User: How does the starting design sit on its target?

Model: It is a 68-residue minibinder against the cytotoxic translational repressor of a toxin-antitoxin stability system from Opitutae, possibly just one domain of that protein.

Target: MRIEVIIAATVRDYLRRLAPEPRKLAKAALSSLPRGDTKPLTDEFTGFYRLRVGQHRFIYRYQTGRLEVIYAAPRALVYEYLAAHFREFLG

Starting binder: QPIPDWLRRLFRDPRFFAALIVMLGNDPDSEEAREAAKEALEAFRQWRRENGGGSSELELELYIFAHD

Co-folded model of the target and the binder:
Amino acid sequence: MRIEVIIAATVRDYLRRLAPEPRKLAKAALSSLPRGDTKPLTDEFTGFYRLRVGQHRFIYRYQTGRLEVIYAAPRALVYEYLAAHFREFLG
Amino acid sequence: QPIPDWLRRLFRDPRFFAALIVMLGNDPDSEEAREAAKEALEAFRQWRRENGGGSSELELELYIFAHD
């Protein structure tokens, strides 16, 4: 089954910042949606899904018969962000 | 870059602080870090309900990390 995949501008910008090889892998994985390493989100994020591609996480939803990819980030981003600020906080 | 004021206040929350110590004391790919991140996420959600602040982006990113 084939469904149209729409990439939000912010996600397209994220992809452009990747090195060529991981960008190619991520683009291929996004084009294969809804197949792949996917998982539905819960709680207040119900209705969204996560696609895992290596270290990258993409958030998508079904909208008007299409898949809209609306957010992208590295999985470890929050860990590094909190580690840096918590280290500063502790002094 | 200085810590945002709301994040500094969050770091002072005992529930979040306790979970964060465990989370950051373990490898980011470990089960221990994921489990602690679930506790941190719950603490952050409670803190947000009580304070009306914080960041939806941090909540989503913490959720993604914790439920990987």
């Amino acid at each position: 089954m084939r469904i149209e995949v729409i990439i939000a501008a912010t996600v397209r910008d994220y992809l452009r910042r990747l090195a060529p090889e991981p960008r190619k892998l991520a683009k291929a994985a996004l084009s294969s949606l809804p197949r792949g390493d996917t998982k539905p989100l819960t709680d207040e994020f119900t209705g969204f899904y996560r696609l895992r591609v290596g270290q990258h996480r993409f958030i998508y939803r079904y909208q008007t018969g299409r898949l809209e990819v609306i957010y992208a980030a590295p999985r470890a981003l929050v860990y590094e962000y909190l580690a840096a600020h918590f280290r500063e906080f502790l002094g | 870059q200085p810590i945002p004021d709301w994040l500094r206040r969050l770091f002072r929350d005992p529930r979040f602080f306790a979970a964060l110590i465990v989370m950051l004391g373990n490898d980011p790919d470990s089960e221990e870090a994921r489990e602690a991140a679930k506790e941190a996420l719950e603490a952050f959600r409670q803190w947000r309900r009580e304070n009306g602040g914080g960041s939806s982006e941090l909540e989503l990113e913490l959720y993604i990390f914790a439920h990987d």

Binder helices 1 and 2 cover a largely hydrophobic helical stretch of the target, from Tyr79 to Leu90. Helix 4 lies against the target's Phe45, Tyr71 and Val78, and the binder ends beside a cluster of target arginines. All structures and binding changes here are computed predictions, unconfirmed by measurement.

User: With that as the baseline, what does I3M/M23F do?

Model: Computed binding stays about level. In the binder's opening loop, Met3 covers the target's His85, Glu88 and Phe89 as isoleucine does. Phe23, in helix 2, keeps the target's Tyr79 and adds Leu82, but packing is lost elsewhere.

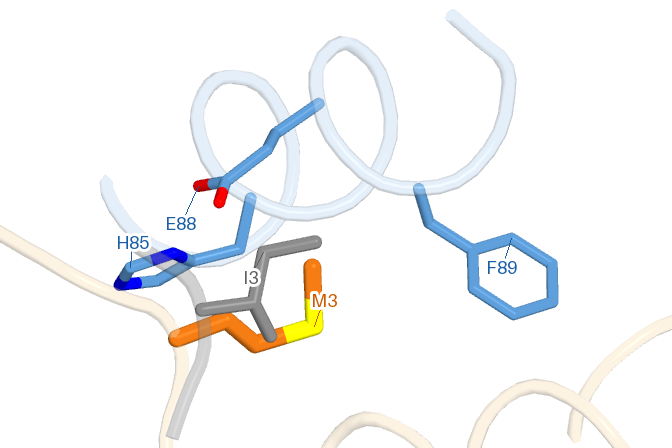
I3M beside the target's His85, Glu88 and Phe89, with the old side chain gray, the new one orange and target residues blue. Only one of the repeated predictions is pictured each time, with dashes for its possible hydrogen bonds; only those that persist from model to model count as bonds in the text.

User: And M23F alone?

Model: Predicted binding is again essentially unchanged. The ring reaches the target's Leu82, while binder Phe17 and Phe65 lose the target's Leu90 and Tyr79 respectively. The gain and losses may cancel.

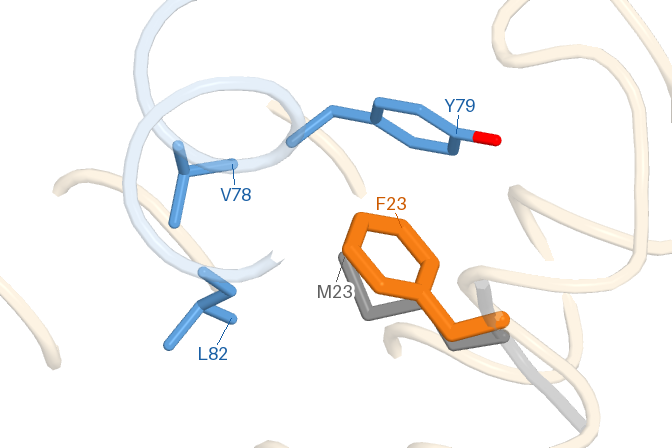
M23F with the target's Val78, Tyr79 and Leu82.

User: What about L20I/L24K?

Model: This variant is far less likely to bind, by the model, which finds no reliable placement for it. In the baseline, these helix 2 leucines together cover the target's Tyr79, Leu82, Ala83 and Phe86. Burying a charged lysine there is plausibly costly, though isoleucine's branching could also disturb the fit.

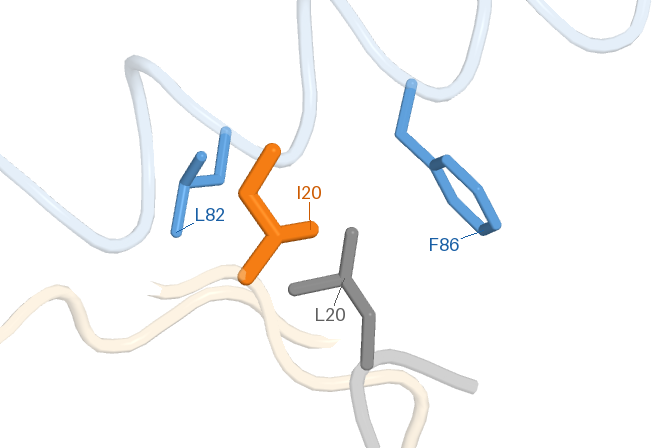
L20I overlaid on the baseline pose, with the target's Leu82 and Phe86.

User: How does R12Y/F65A fare?

Model: Computed binding goes down sharply. Tyr12, in helix 1, still rests on the target's Phe89. In helix 4, Phe65 lies against the target's Arg75, Val78 and Tyr79, with a backbone hydrogen bond to Arg75, whereas alanine keeps only Tyr79. Losing the ring is the likelier cause, though the mutations come together.

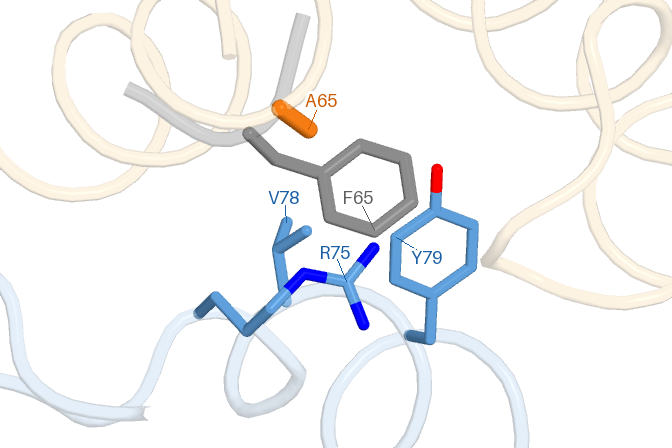
F65A with the target's Arg75, Val78 and Tyr79.

User: What does R12F do?

Model: It makes little difference to predicted binding. Phenylalanine meets the target's Phe89 just as arginine does. A ring is tolerated here, which supports suspecting F65A in the previous variant.

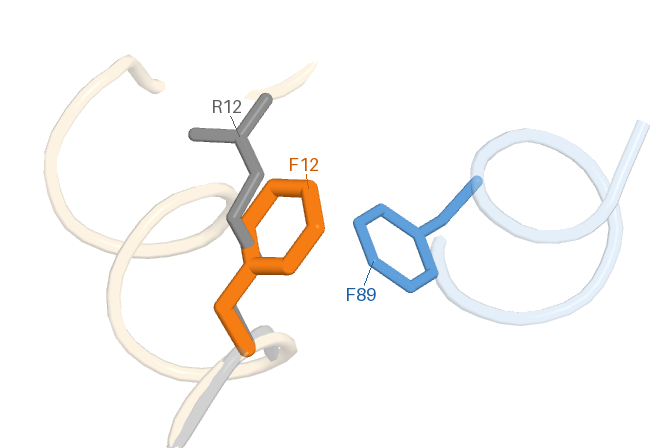
R12F beside the target's Phe89.

User: And F17W/P28E?

Model: Computed binding holds roughly steady. Trp17, in helix 2, keeps the target's Phe86, Phe89 and Leu90. In the following loop, Glu28 retains proline's contacts with the target's Arg75 and Tyr79. It also approaches the like-charged target Glu80, with no evident net penalty.

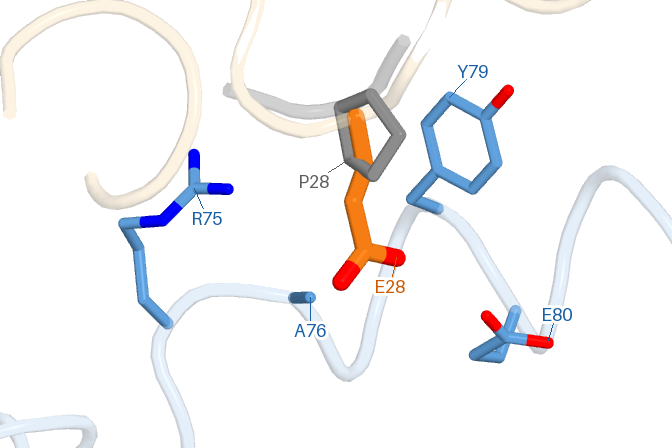
P28E with the target's Arg75, Ala76, Tyr79 and Glu80.

User: What happens with I3F/D29K?

Model: The variant is about as likely to bind as the baseline, by the model. Phe3 keeps isoleucine's three partners. Lysine removes the salt bridge from binder loop residue Asp29 to the target's Arg75, so that pairing seems dispensable, unless Phe3 compensates.

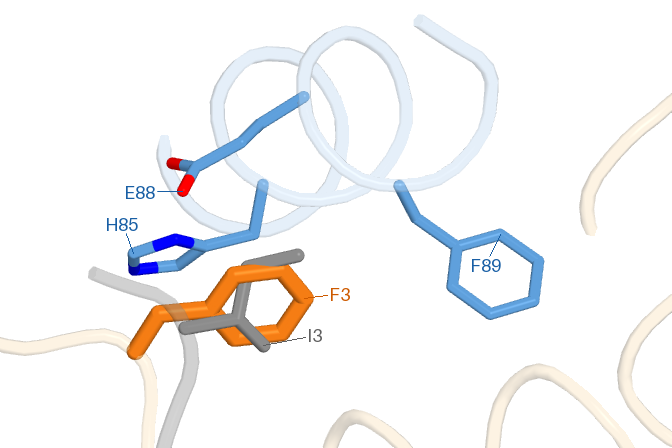
I3F with the target's His85, Glu88 and Phe89.

User: What about E59A?

Model: Computed binding goes up. Glu59, in helix 4, lies on the target's Phe45 but also near its negatively charged Glu44. Alanine hardly reaches either, so relief from repulsion probably outweighs the lost packing. This variant becomes the baseline.

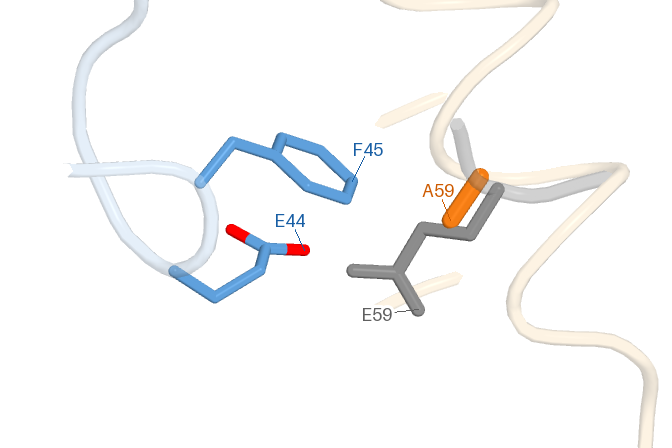
E59A beside the target's Glu44 and Phe45.

User: What does I64S do?

Model: Predicted binding goes down. Ile64, in helix 4, sits against Arg57 and Ile59 on the target's strands, while serine only grazes Arg57. A small polar side chain probably leaves this surface poorly covered.

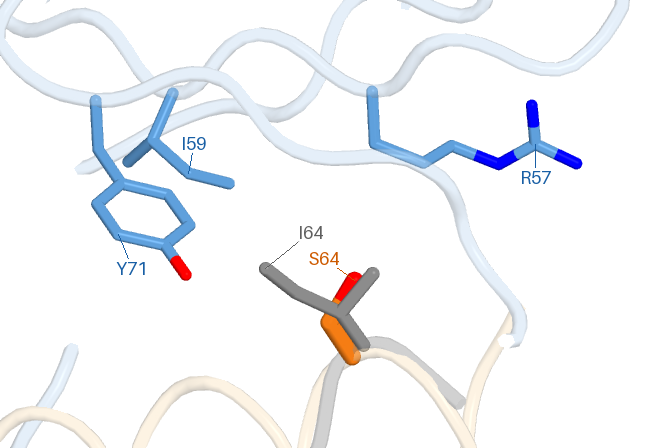
I64S with the target's Arg57, Ile59 and Tyr71.

User: And P4T?

Model: There is no appreciable change in computed binding. Pro4, in the opening loop, only brushes the target's Tyr81 and His85, and threonine has no lasting contact. A few packing contacts slip elsewhere, apparently at little cost.

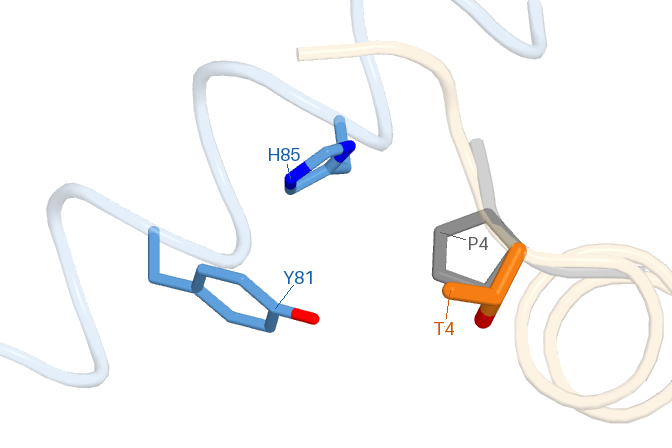
P4T near the target's Tyr81 and His85.

User: How does E57Q/L62M fare?

Model: Predicted binding stays much the same. In helix 4, Gln57 settles against the target's Tyr71, which glutamate hardly reaches in this baseline. Met62 trades the target's Val78 for Leu82, and binder Leu58 shifts from Leu82 to Tyr81. The packing seems mostly redistributed.

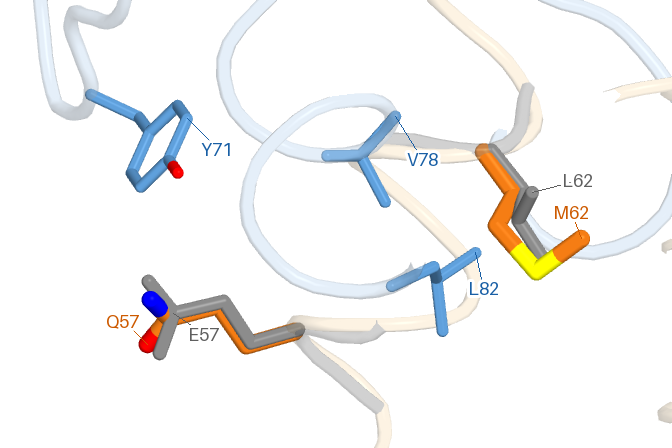
E57Q/L62M with the target's Tyr71, Val78 and Leu82.

User: What about F17L?

Model: Computed binding is largely unaffected. Leucine keeps the target's Phe86 but gives up Phe89 and Leu90, while binder Asp68 gains a backbone hydrogen bond to the target's Arg50. Position 17 apparently does not need a ring.

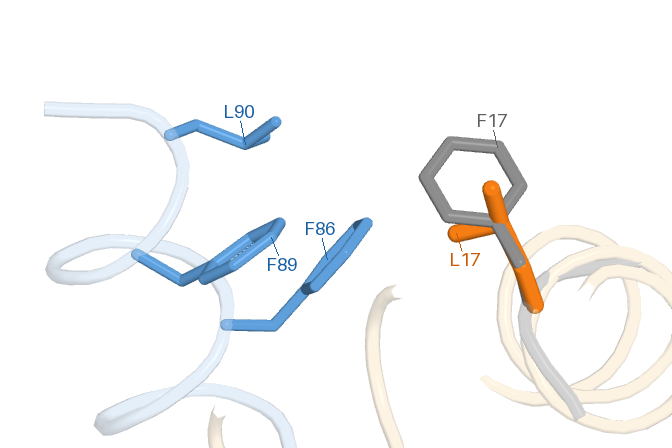
F17L with the target's Phe86, Phe89 and Leu90.

User: And E31R?

Model: The model finds it about equally likely to bind. Neither side chain at this helix 3 position stays in contact with the target, which probably explains why reversing the charge matters so little.

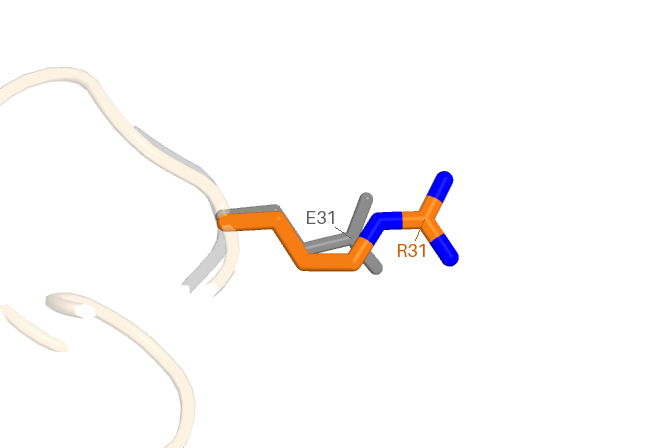
E31R, with no target residue close enough to draw.

User: What does F11D do?

Model: Computed binding goes down. Phe11, in helix 1, nestles among the target's Leu82, His85, Phe86 and Phe89. Aspartate keeps only His85, now with a hydrogen bond, and binder residues 3, 8 and 12 also lose Phe89. One polar bond seems a poor substitute for a ring that fills this hydrophobic site.

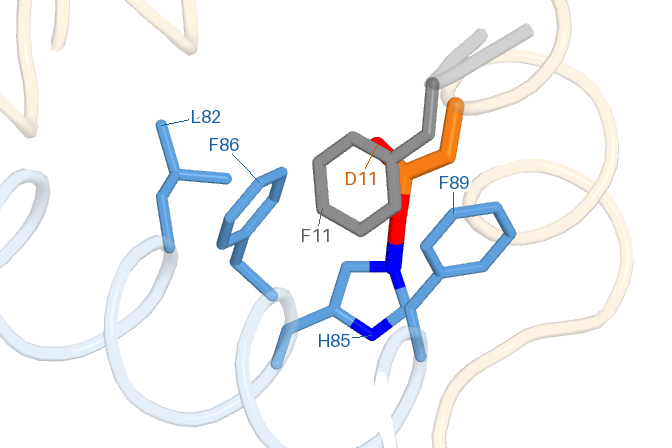
F11D with the target's Leu82, His85, Phe86 and Phe89.

User: What happens with I3M/E61Q?

Model: The variant is more likely to bind, by the model, and becomes the baseline. Met3 keeps isoleucine's partners. Gln61, in helix 4, preserves glutamate's hydrogen bond to the target's Tyr71 and its packing on Val78, and binder Phe16 newly meets the target's Leu82.

The contacts do not clearly explain the gain. I3M shows no benefit when paired with M23F, so removing a charge beside hydrophobic Val78 may be what helps, but neither mutation is tested alone.

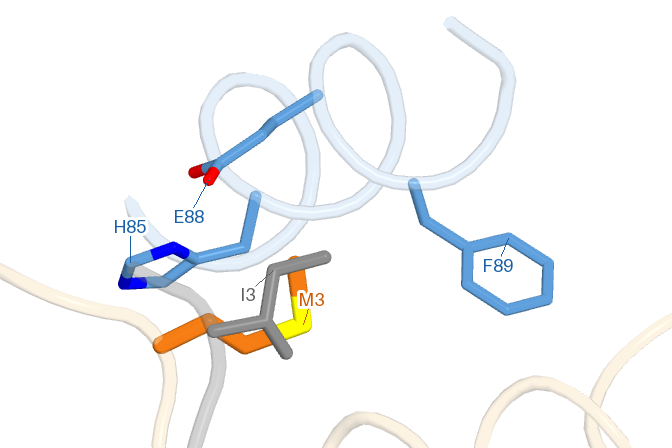
I3M with the target's His85, Glu88 and Phe89.

User: How about F17W/L60F?

Model: Predicted binding goes down. Trp17 here keeps only the target's Phe86. Phe60, in helix 4, adds the target's Ile59 to leucine's Phe45 and Tyr71, but binder Glu57 and Ile64 lose their packing on Tyr71. Since F17W is tolerated in an earlier pair, crowding by Phe60 is a plausible but unproven cause.

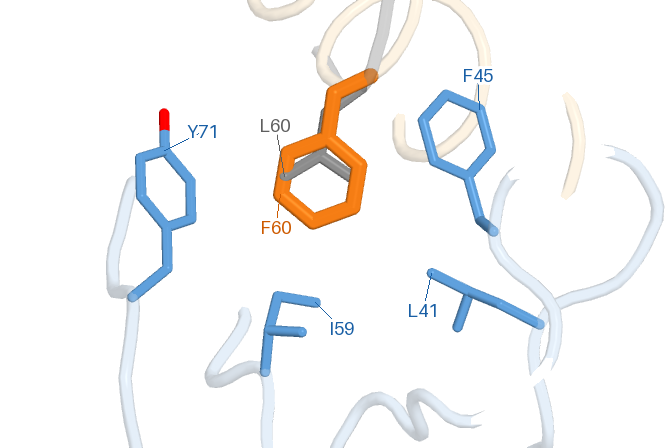
L60F with the target's Leu41, Phe45, Ile59 and Tyr71.

User: And F17L/M23F?

Model: Computed binding scarcely moves, as with each mutation separately. Leu17 keeps only the target's Phe86, and Phe23 again adds Leu82. Binder Phe16 loses that same Leu82 and Ile21 loses Phe86, so the new ring may simply replace other packing.

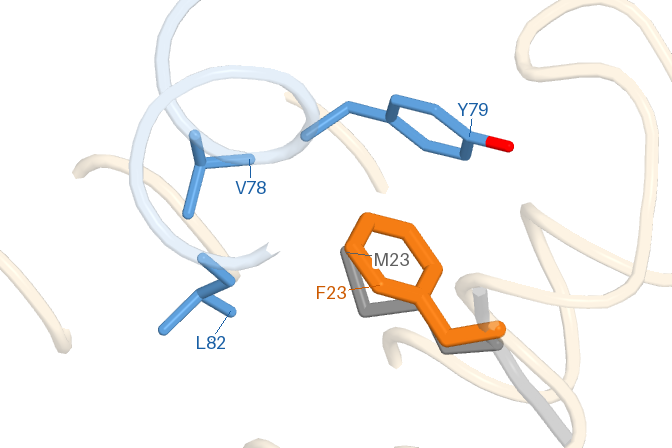
M23F with the target's Val78, Tyr79 and Leu82.

User: What does I64V/D68Y do?

Model: Computed binding goes down steeply. Val64 keeps the target's Arg57 but loses Ile59 and Tyr71. At the binder's tip, Asp68 forms salt bridges with the target's Arg52, Arg57 and Arg75. Tyrosine gives up all three, instead lying against the target's Lys39 and Arg50 and making hydrogen bonds to Pro40 and Arg57. Both the lost charge pairing and the thinner packing probably contribute.

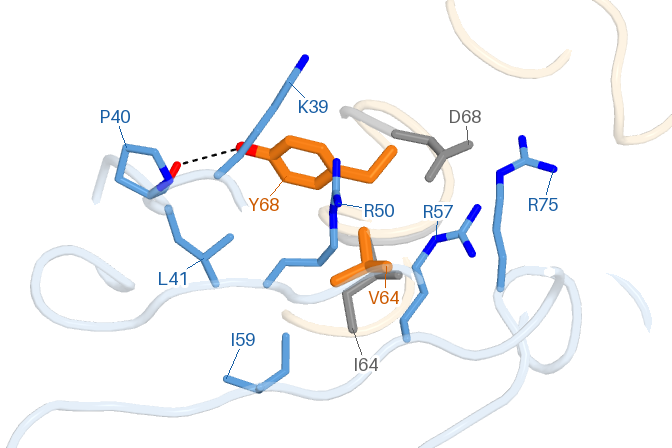
I64V/D68Y with target residues including Lys39, Pro40, Arg50, Arg57, Ile59 and Arg75.

User: Which design is best overall?

Model: The one carrying I3M/E59A/E61Q. It is far more likely to bind than the start, by the model, and its interface is confidently predicted.

Final binder: QPMPDWLRRLFRDPRFFAALIVMLGNDPDSEEAREAAKEALEAFRQWRRENGGGSSELALQLYIFAHD

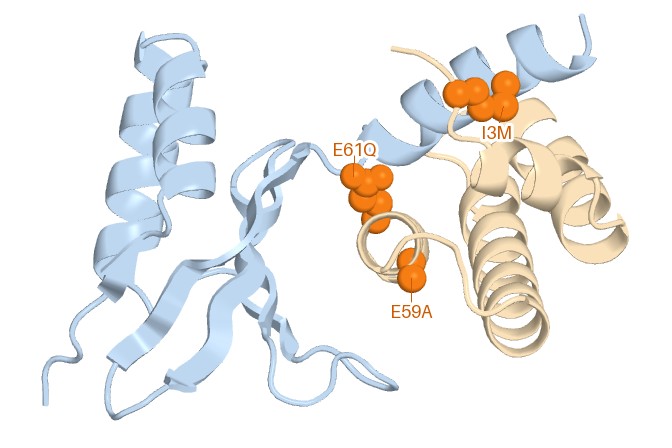
The final complex, with the target pale blue, the binder pale orange and the side chains changed from the start as orange spheres.

User: So what does this target want from a binder?

Model: The predictions favor hydrophobic coverage of two surfaces. On the target's helical stretch, binder Phe11 supplies a ring among Leu82, His85, Phe86 and Phe89, with the binder's Leu20 and Leu24 alongside. In helix 4, Ile64 covers the target's Arg57 and Ile59, while Phe65 lies on Arg75, Val78 and Tyr79. Binder Leu60 seems best left at its present size, and an acidic residue at 68 appears to suit the target's arginine cluster. The evidence is firmest for positions 11 and 64, each changed alone.

The model also favors a small neutral residue at binder position 59, beside the target's Glu44, and possibly glutamine at 61, which keeps the hydrogen bond to Tyr71 without a charge. Binder positions 3, 4, 12, 17, 23 and 31 tolerate some variation. The predictions argue against putting charges into the hydrophobic patches, shrinking the side chains that fill them, or placing an acid next to the target's Glu44.